Researcher: The target is a bacterial GGDEF domain-containing protein: MVNNEKLDSGSFEDKKAQDSLLLEKINRLEEENKGLKEAIKNLMNDELTGLKRRAFFIEKSEQDLLSVISSEKQETENRKEGFKDISFLFCDIDYFKTINDEYGHGFGDEILKEIALIIKKSVRGSDTVCRWGGEEMTVSLLGADENKAMEIAEELRKNVNDNVAVKYVTDPKYSGLKVSLSIGVSSFEPGVSFEELIKRADEAMYWAKEKGRNKVVKYSDFLKNKEK

The starting minibinder is: MTKEERLERLEDLAERIVDPLLELEEEFVEETGQPPEALRNFFDKNLFKIFEVVMKQQGFTDEEIEENFEEFAELYKERR

Backbone model:
């Protein structure tokens, strides 16, 4: 015989209300997780440019340098899979204060974002790009020797020089706009710390500025010229 | 708030922070092709800043954040 007992309407409404409360709780938890994730992400990424902050760049680059050092010490058996070199770029936007003074800080922020995008597109996933200071950017090129690093830096310099200002100069307000980078390059050398490698790139970049800006200088060339 | 209630909130926070950190590590691996250790080391070195950001979103004062960090850090390390 068929059982005539039916679920009462109160039992159905209680289950429906409980399901609705569970769904709302799930939505709140998902939104909280997203909010926490974004807040944490902003500790490692520069909010304006999306580039890595200095602290993350230092940590990552020190680890990458250690991996290069380990590969050098291991004999030939491990060389085929390990990175043998690392290089650093230190970039500074030429005349950035002038850009801000003439066109406003909001425009300067747009220029920073465009340059950051160009740098990110010029490198690989294994490479790290950082906003080191207000107008300073650094790049870690894992696996690149000095020659490869110079090639990447020159391509980057040319891209910025040729492709940023051109977007704006059709507006008479910006007809005099010029955007370029001065870039210093340093490369792995046994016994040289990360702190010294980044300092070398910084010094080479400063030399690039003194020699006319919109240039790439490798530290080894800076050292030869400095001796005089 | 009682001491026991405060501890329960810190334990809940320590547990809830793990998932966002793991998601960011997964994204890092996908974007870079590299193992997550560089990002984990960064998170560990910056744990106070992470705690500070999260606690401020919860409405806590700077004083409350500093008073509770050491206990949170121990709870976090147990779950990591």
């Amino acid at each position: 015989m068929v059982n005539n007992e039916k679920l009462d309407s109160g039992s159905f409404e209680d289950k429906k209300a409980q399901d609705s409360l569970l769904l709302e709780k799930i939505n709140r938890l998902e939104e909280e997780n997203k909010g926490l994730k974004e807040a944490i992400k902003n500790l490692m990424n520069d909010e304006l440019t999306g580039l890595k902050r200095r602290a993350f760049f230092i940590e990552k680059s020190e680890q990458d340098l250690l991996s290069v050092i380990s590969s050098e010490k291991q004999e030939t058996e491990n060389r085929k899979e390990g990175f043998k070199d690392i290089s650093f770029l230190f970039c500074d936007i030429d005349y950035f204060k002038t850009i801000n003074d003439e066109y406003g800080h909001g425009f300067g922020d747009e220029i920073l974002k465009e340059i950051a995008l160009i740098i990110k597109k010029s490198v690989r996933g294994s490479d790290t790009v950082c906003r080191w200071g207000g107008e300073e950017m650094t790049v870690s090129l894992l696996g690149a020797d000095e020659n490869k690093a110079m090639e990447i830096a020159e391509e980057l310099r040319k891209n910025v020089n040729d492709n940023v200002a051109v977007k704006y100069v059709t507006d008479p307000k910006y007809s005099g706009l010029k955007v370029s980078l001065s870039i210093g390059v340093s490369s792995f050398e046994p016994g040289v710390s990360f702190e010294e490698l980044i300092k070398r790139a910084d010094e080479a970049m400063y030399w690039a500025k003194e020699k006319g800006r919109n240039k790439v200088v490798k530290y080894s060339d800076f050292l030869k010229n400095k001796e005089k | 708030m009682t001491k026991e209630e405060r501890l329960e909130r810190l334990e809940d926070l320590a547990e809830r922070i793990v998932d966002p950190l793991l998601e960011l590590e997964e994204e890092f691996v996908e974007e870079t092709g590299q193992p997550p250790e560089a990002l984990r080391n960064f998170f560990d070195k910056n744990l106070f800043k992470i705690f500070e950001v999260v606690m401020k979103q919860q409405g806590f004062t700077d004083e409350e954040i500093e008073e509770n960090f050491e206990e949170f850090a121990e709870l976090y390390k147990e779950r990591r």

Modeller: All structures and outcomes here are computed predictions, unchecked by experiment.

Researcher: I'm curious whether changing the binder with F28Y, E37D and F42L leaves the target bound more firmly.

Modeller: No, far less firmly, by prediction. In the binder's first helix, residue 28 shifts from target Lys60 to Phe56. In its second, Asp37 only grazes the target, and Leu42 keeps contact with target Met44 and Phe56 while adding Ala55. Binder Gln34, in the connecting loop, loses its hydrogen bonds, which may contribute. The starting design remains the template.

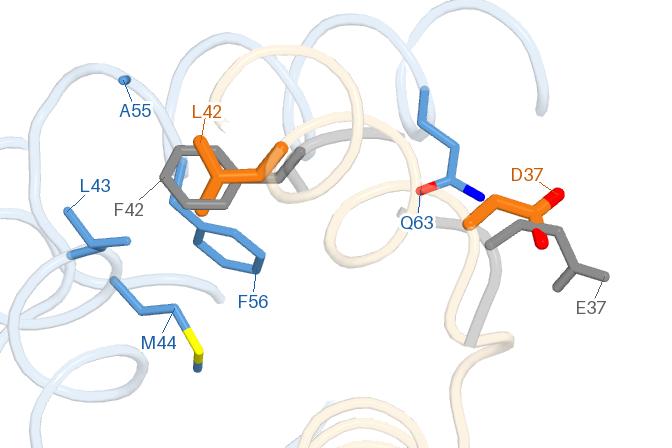
F42L and E37D near target Met44, Ala55, Phe56 and Gln63, with old side chains gray, new ones orange and target residues blue. Dashes in these pictures mark polar contacts in a single prediction; the text goes by what most predictions agree on, which may be fewer bonds.

Researcher: If L21M and L24V went into the first helix, would the complex be more or less stable?

Modeller: About equally stable, in the prediction. Met21 meets target Ile40 as leucine did. The shorter Val24 loses target Lys37 but keeps Ile40, Lys41 and Met44. Both sites seem to tolerate another hydrophobic side chain, but neither change is kept.

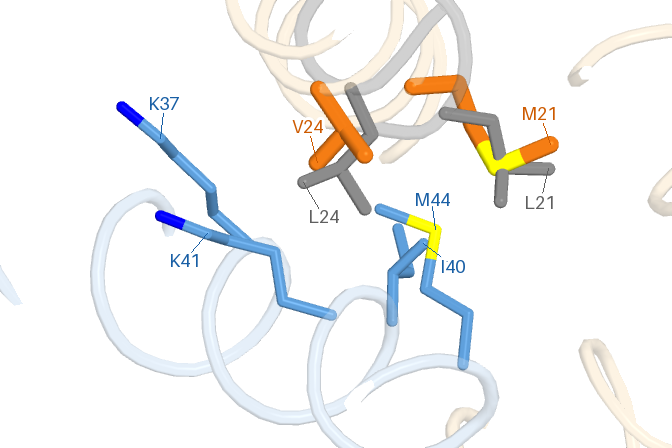
L24V and L21M beside target Lys37, Ile40, Lys41 and Met44.

Researcher: Were the second helix to carry A38E, F43N and Q57S, how would the binder fare?

Modeller: Likely far worse than the template. Glu38 loses alanine's backbone hydrogen bond to target Gln63 and brings negative charge near target Asp64. Polar Asn43 gives up phenylalanine's packing on target Ile40 and hardly reaches Met44, while Ser57 loses a marginal contact. Repulsion and lost hydrophobic contact could both contribute.

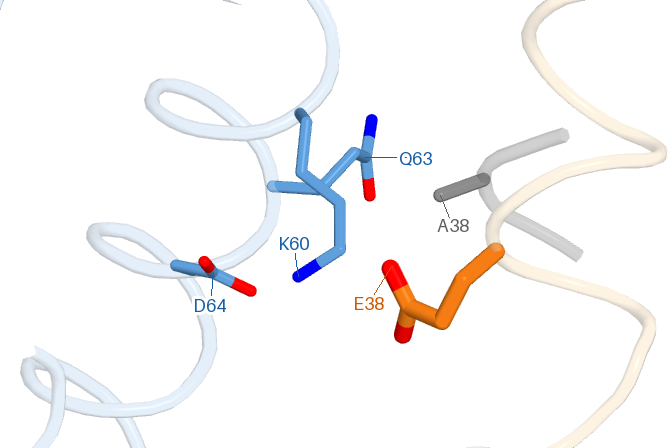
A38E with target Lys60, Gln63 and Asp64.

Researcher: Do E23F, L39F and Q57N leave the target bound more firmly?

Modeller: No, the predicted hold is far weaker. In the first helix, Phe23 rests against target Lys37 but cannot replace glutamate's salt bridge to it or hydrogen bond to target Asn33. Binder Glu27 loses its bridge to that lysine too. In the second helix, Phe39 keeps target Met44 but loses Phe56, and Asn57 makes no steady contact. Leaving the lysine without acidic partners is one plausible cost.

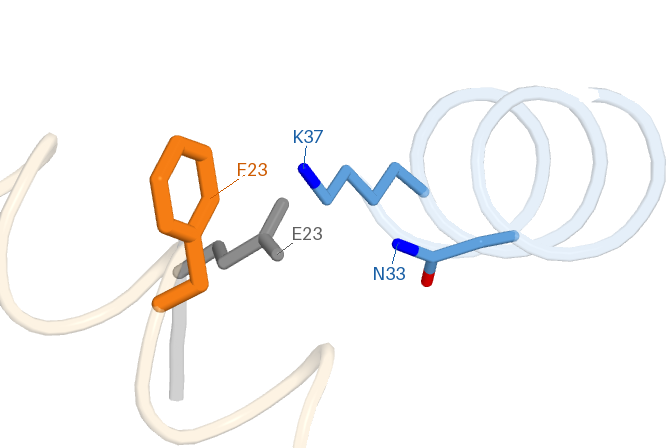
E23F beside target Asn33 and Lys37.

Researcher: With D19E, K49L and I50F, would the complex be more or less stable?

Modeller: More stable, as modelled, so this variant becomes the template. Glu19, in the first helix, brushes target Asn33 as aspartate did. In the second, Leu49 touches target Leu43 more lightly than lysine did, and Phe50 covers target Ile40 and Leu43, like isoleucine. Elsewhere, binder Ile17 gains target Leu36 and binder Glu31 pairs with target Lys120, though some other packing is lost. The contacts don't clearly explain the gain.

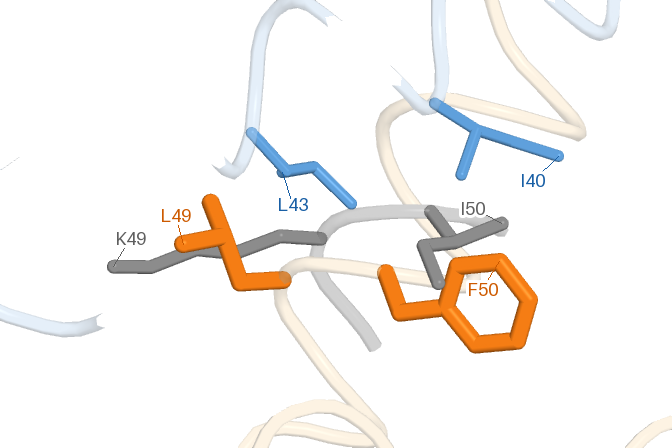
I50F and K49L next to target Ile40 and Leu43.

Researcher: How would the binder fare with P20I and L39I?

Modeller: Likely better than the template, and both are carried forward. In the first helix, Ile20 retains target Leu36 and Lys37 and trades Asn33 for hydrophobic Ile40. Replacing proline also restores a backbone NH, which may steady the helix. Ile39 only skims target Met44, where leucine packed, and Phe56, while binder Phe43 regains Met44. Position 20 offers the readier explanation, but the changes aren't separated.

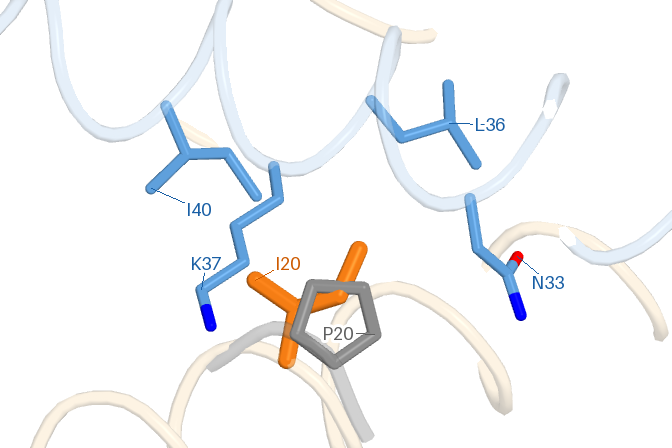
P20I among target Asn33, Leu36, Lys37 and Ile40.

Researcher: I'd like to know whether L21W and Q34H leave the target held more firmly.

Modeller: No, it is expected to be held much less firmly. Trp21 barely reaches target Ile40, like the leucine before it. In the loop, His34 still lies against target Ser126 but loses glutamine's hydrogen bonds to target Lys60 and the Gly125 backbone. A rigid ring may be unable to match glutamine's flexible amide there.

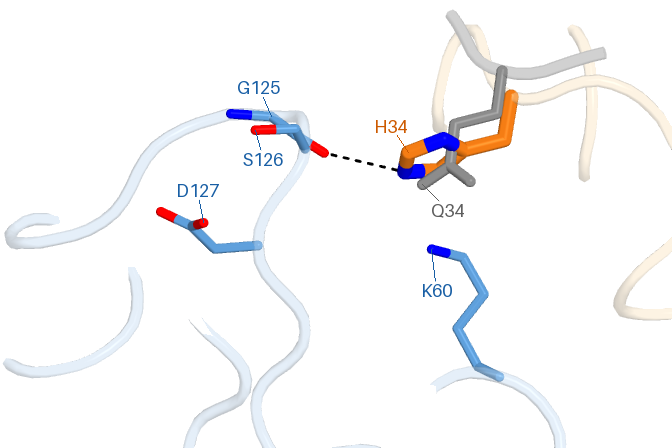
Q34H near target Lys60, Gly125 and Ser126.

Researcher: If R16Y, F28E and A38L went in, would the complex be more or less stable?

Modeller: Much less stable, by prediction. In the first helix, Tyr16 packs against target Asn33 and Leu36 but loses arginine's salt bridge to Glu32 and hydrogen bond to Asn33. Glu28 exchanges a faint contact with target Lys60 for a salt bridge to Lys52. Leu38, despite its size, only grazes target Gln63 and Asp64. The new charge pair doesn't rescue the variant, and the contacts single out no cause.

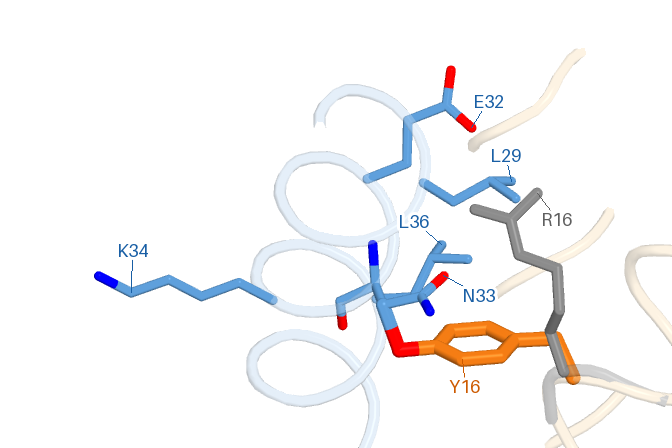
R16Y beside target Glu32, Asn33 and Leu36.

Researcher: Were the binder to carry I39F and F42L, how would it compare?

Modeller: Likely far worse, and the prediction gives no reliable placement, so the new contacts are unknown. In the template, Phe42 sits against target Met44, Phe56 and Glu59, with Ile39 lightly touching the first two. Each change also appeared in an earlier unfavorable variant, suggesting this patch prefers the ring at 42 to one at 39.

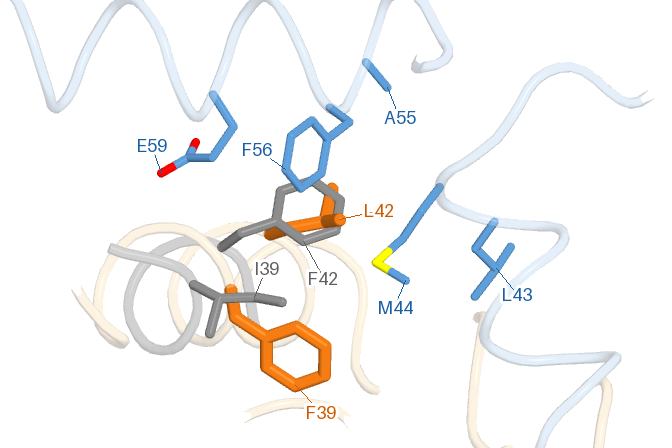
F42L and I39F with target Met44, Phe56 and Glu59.

Researcher: Do R16Q, F42H and V54L leave the target bound more firmly?

Modeller: No, less firmly, as computed. Gln16 keeps target Leu36 without arginine's polar bonds. His42 gains a hydrogen bond to target Glu59 and stays on Phe56 but loses Met44. Leu54, further along the second helix, meets target Ile40 as valine did. A polar ring may suit the hydrophobic patch less well than phenylalanine.

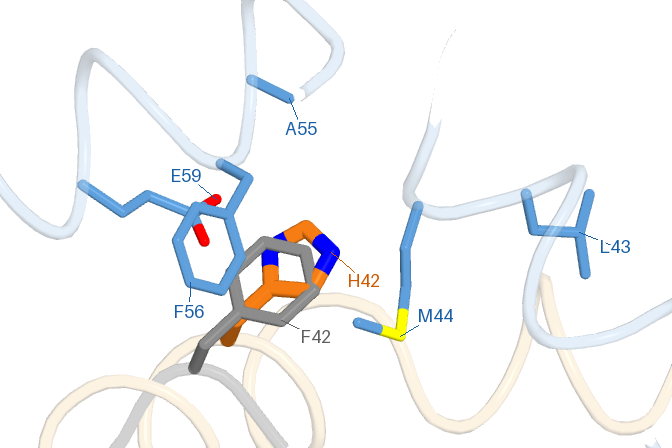
F42H near target Met44, Phe56 and Glu59.

Researcher: Would L13K and F43Y make the complex more or less stable?

Modeller: About equally stable in the model, so the template stays. In the first helix, Lys13 swaps a slight contact with target Leu36 for a salt bridge to Glu32, but binder Arg16 loses its own bridge there, so the pairing merely moves. Tyr43 preserves phenylalanine's packing on target Met44.

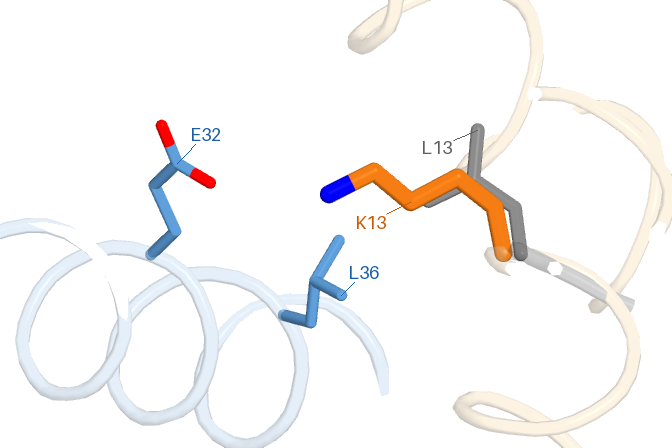
L13K with target Glu32 and Leu36.

Researcher: How would the binder fare with R16Q and F50I?

Modeller: Likely better, making this the new template. Gln16 again keeps only target Leu36, so arginine's salt bridge looks dispensable. Ile50, the original residue, retains target Ile40 and Leu43 but lets go of Met44. Elsewhere, binder Phe28 gains target Phe56, Ala38 settles against target Gln63, and Gln34 bonds to target Asp64 instead of Gly125. The benefit may come from this reseating, since both changed residues lose contacts.

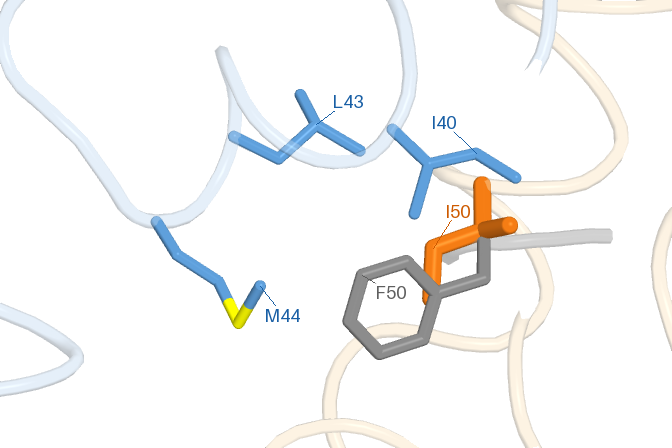
F50I beside target Ile40, Leu43 and Met44.

Researcher: I'm curious whether Q16I and T32Y leave the target bound more firmly.

Modeller: No, about as firmly, by prediction, and neither is kept. Ile16 only brushes target Asn33 and Leu36, where glutamine packed on Leu36. At the end of the first helix, Tyr32 reaches target Lys60 and Ser126 in place of threonine's Gly125. Extra bulk at this edge brings no evident advantage.

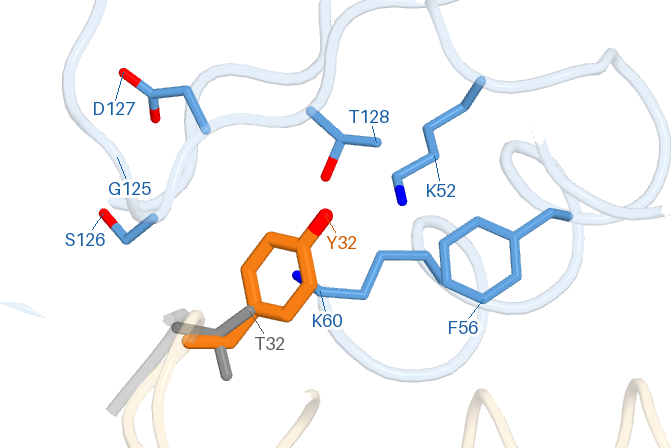
T32Y near target Lys60, Gly125 and Ser126.

Researcher: With A38S and I39M, would the complex be more or less stable?

Modeller: Less stable, as modelled. Ser38 keeps target Lys60 but loses Gln63, and binder Gln34 loses its hydrogen bond to target Asp64. Met39 contacts target Met44 and Phe56, as isoleucine does. Serine and methionine's greater flexibility could each carry a cost, but their effects aren't separated.

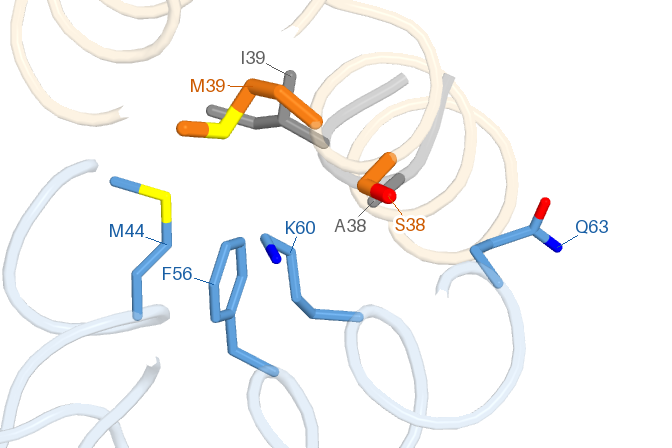
A38S and I39M with target Met44, Phe56, Lys60 and Gln63.

Researcher: Were the binder to carry I39V and L49I, how would it fare?

Modeller: Likely worse than the template. The shorter Val39 keeps target Phe56 but loses Met44, and Ile49 loses leucine's contact with target Leu43. Small differences in reach and branching seem to matter on this hydrophobic surface.

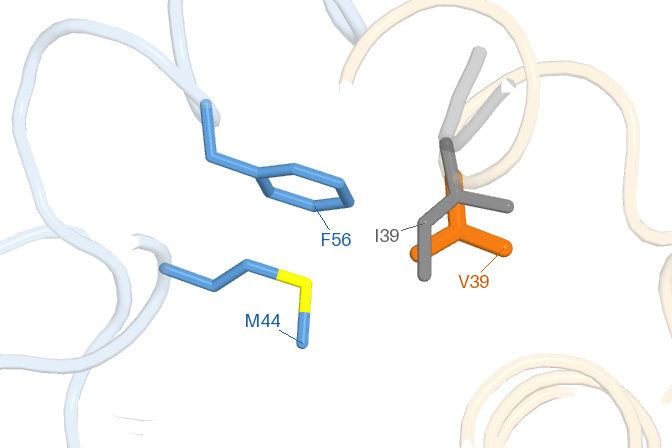
I39V beside target Met44 and Phe56.

Researcher: Which design comes out best overall?

Modeller: The template carrying R16Q, D19E, P20I, L39I and K49L, with position 50 back at isoleucine. It is predicted to bind far better than the start, with a confidently modelled interface.

Its sequence is: MTKEERLERLEDLAEQIVEILLELEEEFVEETGQPPEAIRNFFDKNLFLIFEVVMKQQGFTDEEIEENFEEFAELYKERR

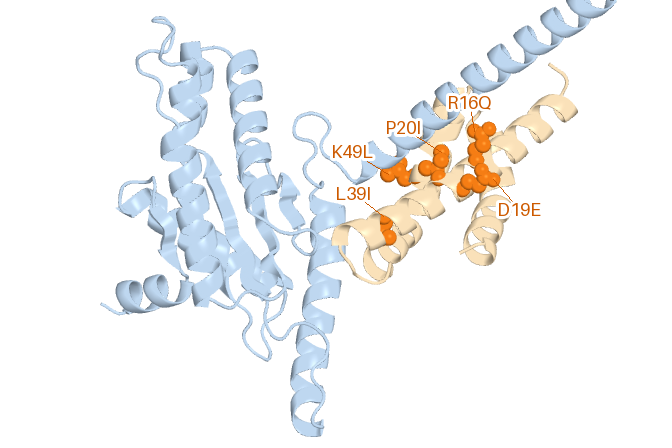
The whole final complex, with the target pale blue, the binder pale orange and side chains that differ from the start as orange spheres.

Researcher: What does this target want from a binder?

Modeller: The predictions favor hydrophobic cover for target Leu36, Ile40, Leu43, Met44 and Phe56. Binder Ile20, Leu21, Ile50 and Val54 surround the target's Ile40, and Leu49 meets its Leu43. Binder Ile39 and aromatic residues at 28, 42 and 43 cover the target's Met44 and Phe56.

Around that core, they favor acidic binder residues at 23 and 27 for target Lys37, glutamine at 34 for target Lys60 and Asp64, and a small alanine at 38. Binder Asn41 and Lys45 partner target Glu59.

They disfavor variants that replace Phe28, Gln34, Ala38 or Phe42, put phenylalanine, methionine or valine at 39, or put asparagine at 43. Added salt bridges do not reliably help. Every change came with others, so these preferences remain inferences.